The target was a DUF86 domain-containing protein: MIDKEKIKNKIAIIKENLSELEKMKSLTLKDLSCNLRDLAAAKYFIRTSIEAMIDIGSHIIAKNLLGVPSTNVEIMITLAEKEVIPHSHLDTYVKMVKYRNRLTHFYSKVEPEEIYEIIQNHLSDFESFIQDILLYLDKISA

The starting antibody Fv, with heavy and light chains each numbered sequentially, was: VH: EVQLVESGGGLVQPKGSLKLSCAASGFTSDSYWENWVRQAPGKGLEWVARILDKVFDSVTYYADSVKDRFTISRDDSQSMLYLQMNNLKTEDTAMYYCVRNAFKYWGQGTSVTVSS VL: DIQMTQSPASLSASVGETVTITCRASGNVGIYLAWFQQKQGKSPQLLVYNANKLADGVPSRFSGSGSGTQYSLKINSLQPEDFGSYYCQHYGLSSSTFGGGTKLEIK

Predicted structure:
């Protein structure tokens, strides 16, 4: 049985991180490149938000016996196959999961330009995932 | 066996107020999102308002046409959904439906007429 | 808010015919599209959710299709009980929008 409180708590983490990332939209690329604390904070907020997405997906798959994915990418694929998320969103969420791996395993090679691009242009992808999950939860709550 | 029954409709004058109720029975939990949908005579369907379950803090959403005039609320202990309608206008005349679970369950509706 | 343009507004067809009703959204609605049937004097009934999934108990002669902004409901081999009005609906978290409806009448 899906634990809605657990999912709510993970969503709250994402929303809190998005609030901080939205404030960072006012930073220029130079500001971000020249301030190690701001850059580290942005990387942290992005990474932990994607981890929360993965945790939500893993929880849904496990509690609904939807499969046994072996990778975080396979979690997103399974969510799309079981129509927890729309197939049209799958490529975006896969890219996000792969980017979390980059932030973890290639941290020093992540350029400030990459983080700046995400802050300016891709925060809505987190909101889309939240909406997908919430609409799924409404649908199955019969 | 599941049932939604609306009540509280009637004739009311413009700028008046009316409170609609919806009694739910046969449902196994309170983990539902609930909606009001209305249909003016001879017209199509219009979504009015939504309230989320307690896990999501009973957050409310409203159509622009009713925002600041209507208030949706719920009482899970009595299995009741409410719609408080204030400052009523003639364009609010409609059949009002109580709707649950991603629009899967509908009541039979209660009629509201706003006329002098 | 997303606007839903439904066509045709009315349609006449004979028992046994196949009909198609369309909905166009003012923006991309993805899978968050539903279809409802409403018989005269009755509450609406969910036919299709998530663009192409039949609700429980809905005959297989009904099918939904489409993606992005263009969606269709197809009714194969019309039966006498299929008369009534049909509505498309976009549903999101904070709002929901119905199409204007299609009245299906028998010839």
């Amino acid at each position: 049985m899906i634990d809605k409180e657990k999912i709510k708590n993970k969503i709250a983490i994402i929303k809190e991180n998005l609030s901080e990332l939205e404030k960072m939209k006012s930073l220029t690329l130079k500001d971000l490149s020249c301030n190690l604390r701001d850059l580290a904070a942005a990387k942290y907020f992005i990474r932990t938000s994607i981890e929360a997405m993965i945790d939500i997906g893993s929880h849904i798959i496990a509690k609904n016996l939807l499969g046994v994915p072996s990778t975080n990418v396979e979690i997103m694929i399974t969510l799309a196959e079981k129509e927890v998320i729309p197939h049209s969103h799958l490529d975006t969420y896969v890219k996000m999961v792969k980017y979390r791996n980059r932030l973890t395993h290639f941290y020093s090679k992540v350029e400030p330009e990459e983080i700046y691009e995400i802050i300016q242009n891709h925060l809505s992808d987190f909101e889309s995932f939240i909406q997908d999950i919430l609409l799924y939860l409404d649908k199955i709550s019969a | 066996e599941v049932q939604l029954v609306e009540s509280g409709g009637g004739l009311v004058q413009p700028k008046g107020s009316l409170k609609l109720s919806c009694a739910a029975s046969g449902f196994t939990s309170d983990s539902y999102w609930e909606n009001w949908v209305r249909q003016a005579p001879g017209k199509g369907l219009e979504w009015v308002a939504r309230i989320l379950d307690k896990v999501f803090d009973s957050v409310t959403y409203y159509a622009d046409s009713v925002k600041d005039r209507f208030t949706i609320s719920r009482d899970d202990s009595q299995s009741m959904l409410y719609l408080q309608m204030n400052n009523l206008k003639t364009e609010d005349t409609a059949m009002y439906y109580c709707v649950r679970n991603a629009f899967k369950y509908w009541g039979q509706g209660t009629s509201v007429t706003v006329s002098s | 808010d997303i606007q839903m343009t439904q066509s045709p507004a009315s349609l006449s067809a004979s028992v046994g015919e196949t009909v198609t009703i369309t909905c166009r959204a003012s923006g991309n609605v993805g899978i968050y599209l539903a279809w409802f049937q409403q018989k005269q004097g009755k509450s609406p009934q969910l036919l299709v959710y998530n663009a192409n999934k039949l609700a429980d108990g809905v005959p297989s002669r009904f099918s939904g299709s489409g993606s992005g902004t263009q969606y269709s409901l197809k009714i194969n081999s019309l039966q006498p009980e299929d008369f009534g009005s049909y509505y498309c609906q976009h549903y999101g978290l904070s709002s929901s929008t119905f199409g204007g409806g299609t009245k299906l009448e028998i010839k």

All structures and binding outcomes here were predicted computationally, and none was measured in an experiment.

## Variant 1: heavy D53Q

Heavy D53Q, in CDR-H2, was likely a large setback for predicted binding. The aspartate had formed a salt bridge with target K4, and with neutral glutamine in its place the binder could not be positioned reliably. This suggested that the charge pair was an anchor. The starting design remained the template, the best design so far and the basis for the next variant.

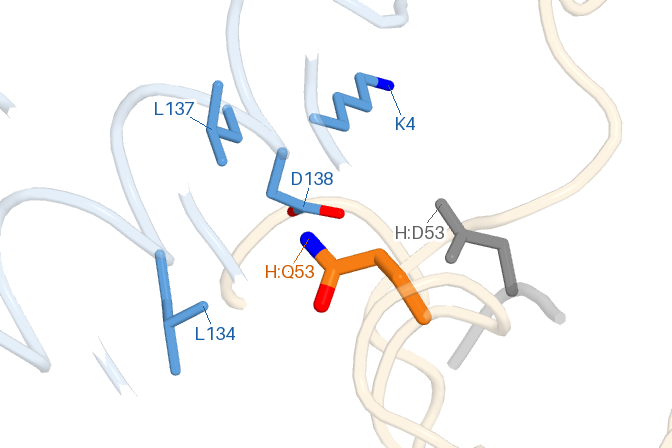
Heavy D53Q is shown with target K4, L134, L137 and D138, with the old side chain gray, the new one orange and the target residues blue. In every panel, a dashed line is a polar contact in that particular model; a bond that most other predictions lack is treated as absent in the text.

## Variant 2: heavy Y105D and light Y32D

After heavy Y105D and light Y32D, the binder was predicted to bind far more loosely. Heavy Y105 in CDR-H3 had only grazed target A142, whereas light Y32 in CDR-L1 had rested against target P86, D132 and L135 and hydrogen-bonded to D132. No dependable structure of the complex emerged. Trading that light-chain ring for a negative charge beside target D132 was the likelier cause, though neither substitution was tested alone. Both were dropped.

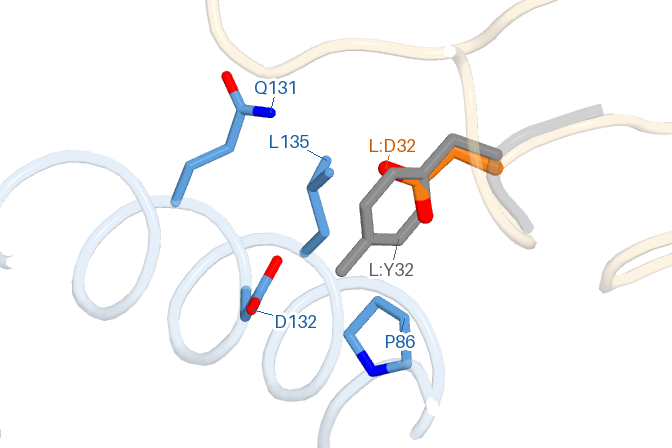
Light Y32D is laid onto the earlier design's pose beside target P86, Q131, D132 and L135.

## Variant 3: heavy S31N

Heavy S31N, in CDR-H1, was flagged as making little difference to predicted affinity. Serine had made a backbone hydrogen bond with target S141, while asparagine only brushed target K4 and S141. That bond apparently contributed little, and the template kept serine.

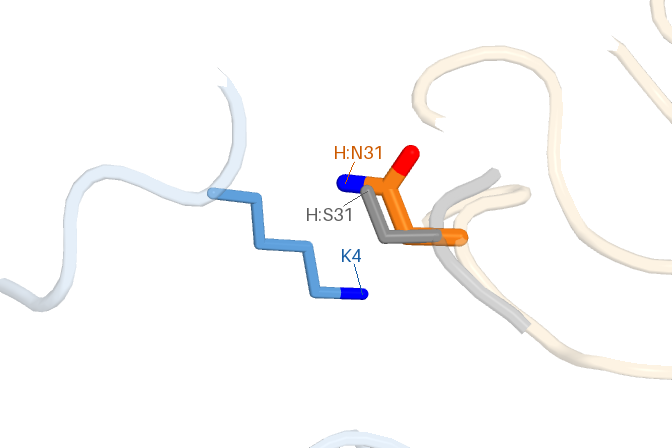
Heavy S31N is shown with target K4.

## Variant 4: heavy V55T and light G30D

The computed verdict on heavy V55T with light G30D was improved binding. In CDR-H2, threonine kept valine's contact with target K4 and its backbone hydrogen bond with K8, but no longer leaned on E5 and K8. Similar in size but bearing a hydroxyl, it may have suited this charged patch better.

In CDR-L1, where glycine had made no lasting contact, aspartate reached target P86 and H89 and hydrogen-bonded to S88 and H89. This variant alone could not apportion the credit. It became the template.

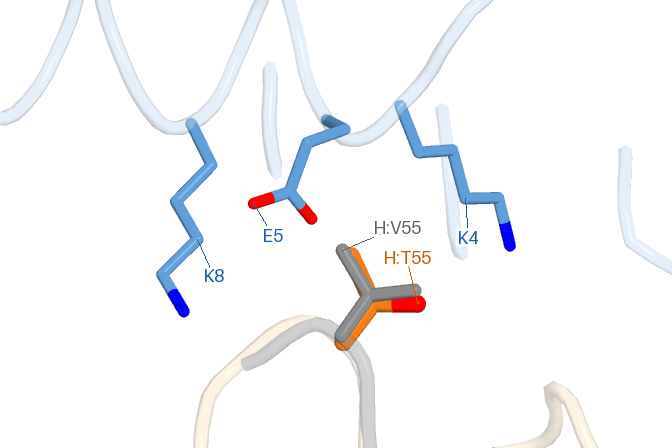
Heavy V55T is shown with target K4, E5 and K8.

## Variant 5: heavy N101A

Predicted binding after heavy N101A was better than that of the template. This CDR-H3 asparagine had skimmed target D138, S141 and A142, whereas alanine settled against A142. A methyl group probably fitted more easily than an amide, which is costly to bury without hydrogen-bond partners. The substitution was carried forward.

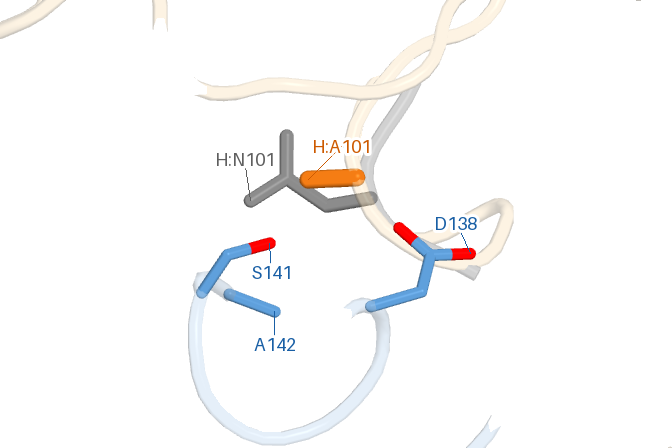
Heavy N101A is shown with target D138, S141 and A142.

## Variant 6: heavy T55E and light D30L

In this binder, heavy T55E with light D30L sharply reduced modelled binding. Glutamate still touched target K4 but lost the backbone hydrogen bond with K8. Leucine retained contact with target H89, giving up P86 and the hydrogen bonds to S88 and H89. Elsewhere, light Y32 stopped packing against target D132, while heavy S31 gained a backbone hydrogen bond with target K4.

The long, acidic glutamate may have sat poorly near target E5, or leucine may have disturbed the polar contacts of CDR-L1. Neither was kept.

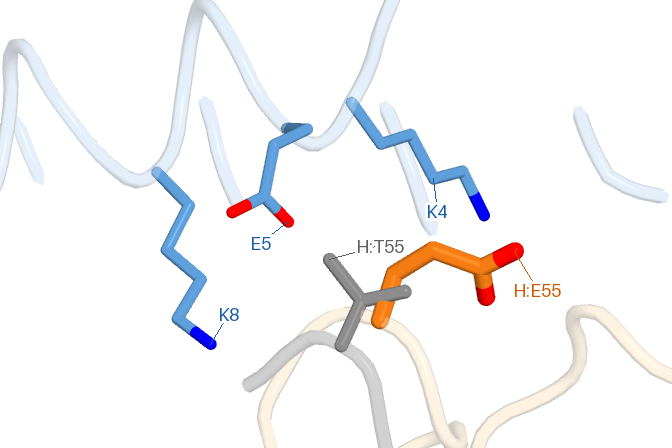
Heavy T55E is shown with target K4, E5 and K8.

## Variant 7: heavy W33F

Heavy W33F, in CDR-H1, was likely an improvement in predicted affinity. Both rings lay against target L134 and D138, so the contacts did not explain the gain, although the smaller ring may have fitted more comfortably. Phenylalanine joined the template.

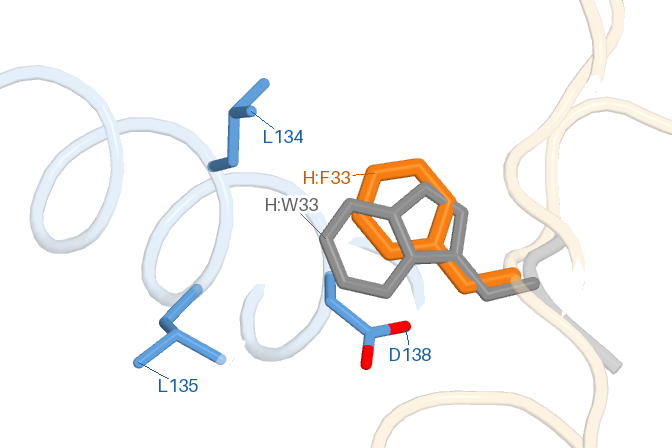
Heavy W33F is shown with target L134, L135 and D138.

## Variant 8: light S94E

After light S94E, the binder was expected to bind much as before. Neither residue at this CDR-L3 position engaged the target consistently, so the added charge presumably had no partner. The template was unchanged.

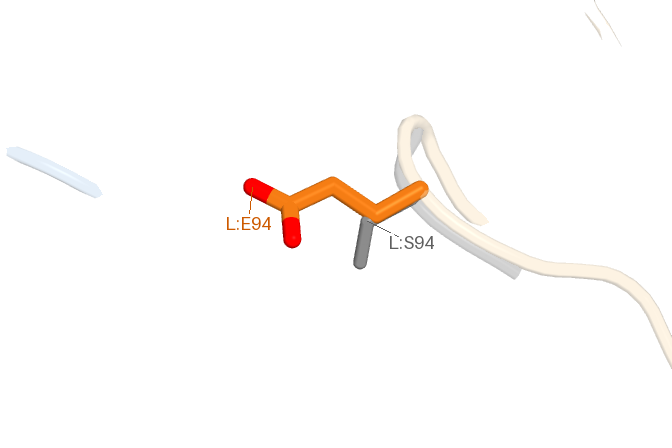
Light S94E is shown with no target residue close enough to be drawn.

## Variant 9: heavy D57G

Heavy D57G, in CDR-H2, was flagged as roughly neutral for computed affinity. Glycine gave up a salt bridge with target K8, and heavy T55 lost its backbone hydrogen bond with that lysine, while heavy A102 gained contact with target K139. Either this bridge mattered less than the one at heavy D53, or the new packing compensated. The template kept aspartate.

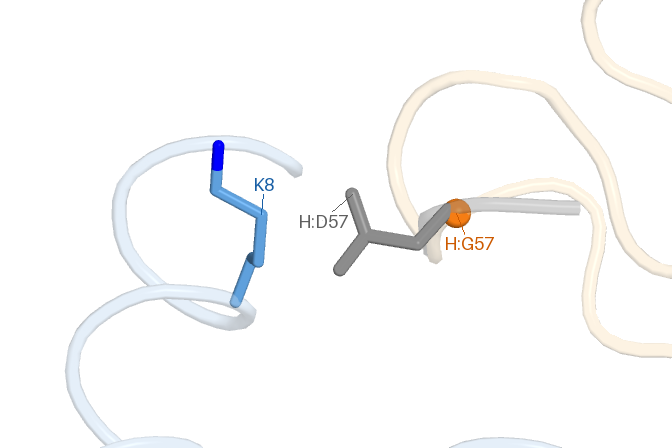
Heavy D57G is shown with target K8.

## Variant 10: heavy A101Y

The verdict on heavy A101Y was greatly reduced predicted binding. Tyrosine touched target S141 as well as A142, and heavy Y32 gained contact with target D138. However, heavy F56 came away from target L137, and heavy K104 from target A142. The bulky ring probably shifted the surrounding loops, consistent with alanine having also outperformed the larger asparagine. Alanine stayed.

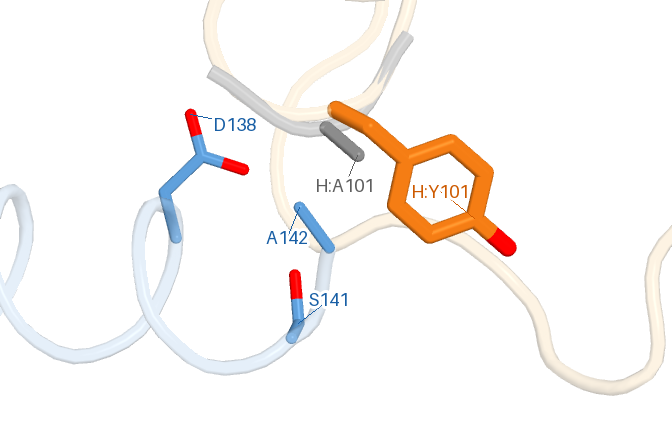
Heavy A101Y is shown with target D138, S141 and A142.

## Variant 11: heavy Y32H and light L93H

Modelled binding after heavy Y32H and light L93H was far worse than that of the template. In CDR-H1, histidine kept tyrosine's contact with target S141 and added a hydrogen bond to its backbone. In CDR-L3, leucine had rested on target Q131 and L134; histidine kept L134 but met Q131 through a backbone hydrogen bond. Heavy K104 also lost target A142.

The new bonds may not have repaid the cost of burying more polar side chains, though neither substitution could be blamed separately. Both were discarded.

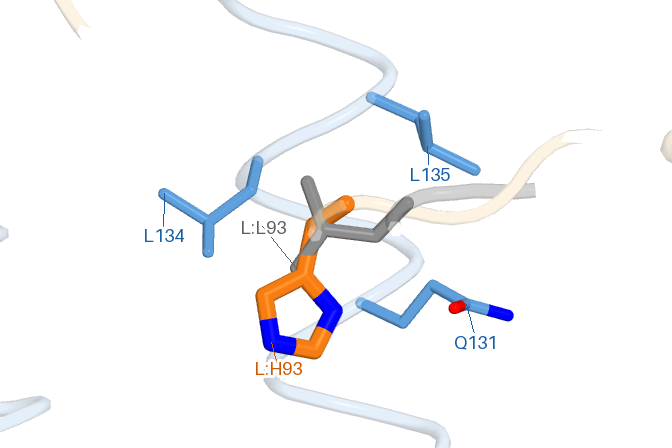
Light L93H is shown with target Q131, L134 and L135.

## Variant 12: light D30G

In this binder, the reversion light D30G did not appreciably alter predicted binding. Glycine gave up all of aspartate's contacts with target P86, S88 and H89, so these appeared dispensable. This pointed to heavy V55T as the source of the gain in variant 4, although the template had changed since then. Aspartate was retained.

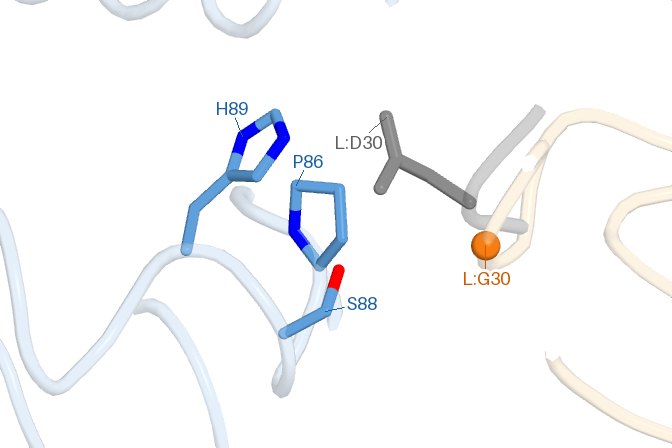
Light D30G is shown with target P86, S88 and H89.

## Variant 13: light L93F

Light L93F was likely a wash for computed affinity. Phenylalanine kept leucine's contacts with target Q131 and L134 and added L135. Heavy A102 gained target K139, and light D30 touched target H87 and hydrogen-bonded to its backbone. However, heavy A101 and K104 left target A142, and light D30 lost its hydrogen bond to target H89. Gains and losses plausibly cancelled, and leucine stayed.

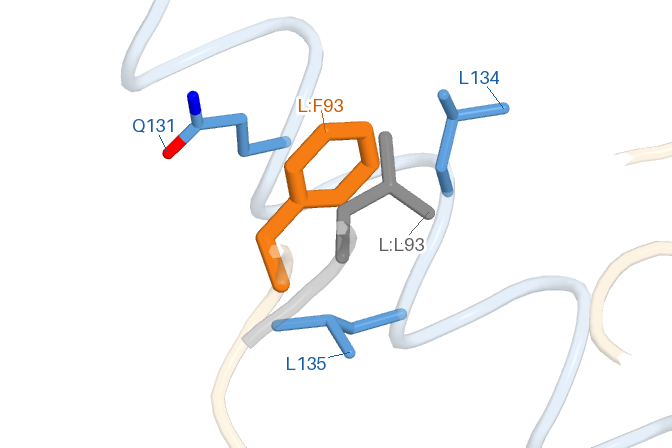
Light L93F is shown with target Q131, L134 and L135.

## Variant 14: light L33F

After light L33F, the binder was predicted to bind more tightly. Neither side chain at this CDR-L1 position made a lasting target contact, so the effect was probably indirect, perhaps through repacking beneath the loop. Light D30 exchanged its interactions with target H89 for hydrogen bonds to the backbone of H87 and S88, and heavy A102 came against target K139. This variant became the template.

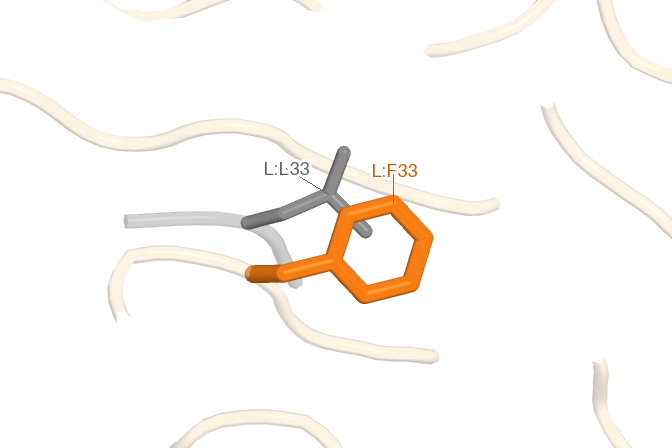
Light L33F is shown with no target residue near enough to be drawn.

## Variant 15: light Y91T

The predicted verdict on light Y91T, in CDR-L3, was essentially unchanged binding. Tyrosine had only grazed target L135 and K139, and threonine still grazed L135. Target K139 lost its packing with heavy A102 and its hydrogen bond with light N50, apparently at little cost. The substitution was not adopted.

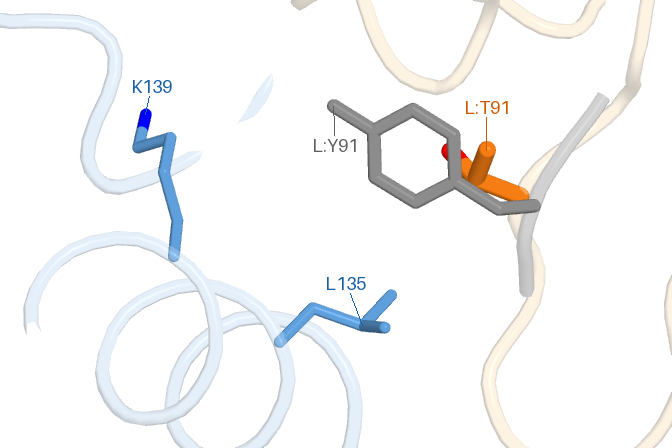
Light Y91T is shown with target L135 and K139.

## The resulting design

Variant 14 was the best overall, with predicted binding far better than at the start. It carried heavy W33F, V55T and N101A together with light G30D and L33F.

Its sequence was: VH: EVQLVESGGGLVQPKGSLKLSCAASGFTSDSYFENWVRQAPGKGLEWVARILDKTFDSVTYYADSVKDRFTISRDDSQSMLYLQMNNLKTEDTAMYYCVRAAFKYWGQGTSVTVSS VL: DIQMTQSPASLSASVGETVTITCRASGNVDIYFAWFQQKQGKSPQLLVYNANKLADGVPSRFSGSGSGTQYSLKINSLQPEDFGSYYCQHYGLSSSTFGGGTKLEIK

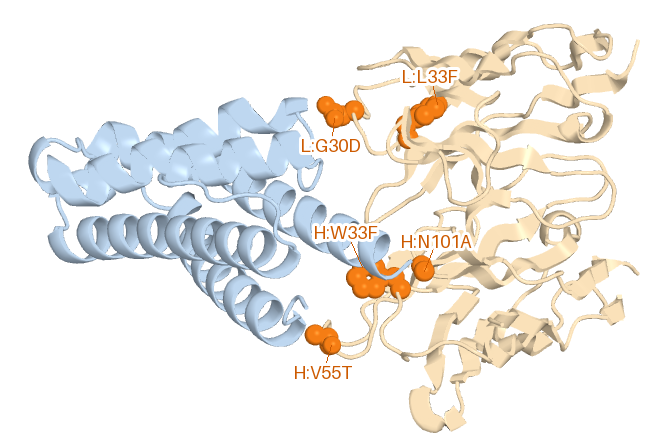
The whole final complex is shown with the target pale blue, the binder pale orange and the side chains that differ from the start as orange spheres.

## What the predictions favored

At target K4 and K8, the predictions favored a negative charge at heavy 53 and, probably, a compact polar threonine at heavy 55. The salt bridge from heavy D57 was dispensable.

Along the target helix spanning Q131 to D138, aromatic and hydrophobic side chains carried the modelled interface. These were phenylalanine rather than tryptophan at heavy 33, leucine or phenylalanine at light 93, tyrosine at light 32, and heavy F56, which was never varied. Against target A142, heavy 101 did best as a small alanine. Light D30, I31, N50 and K53 lined the target stretch from E83 to S88, although glycine served about as well at light 30. Away from direct contact, phenylalanine was preferred to leucine at light 33.

The predictions argued against neutralizing heavy D53 or placing a bulky residue at heavy 101. They also disfavored three pairs whose members were not tested separately: aspartates at heavy 105 and light 32, glutamate at heavy 55 with leucine at light 30, and histidines at heavy 32 and light 93. Preserving the charge pair with target K4 and fitting side chains to the available space appeared to matter more than adding contacts.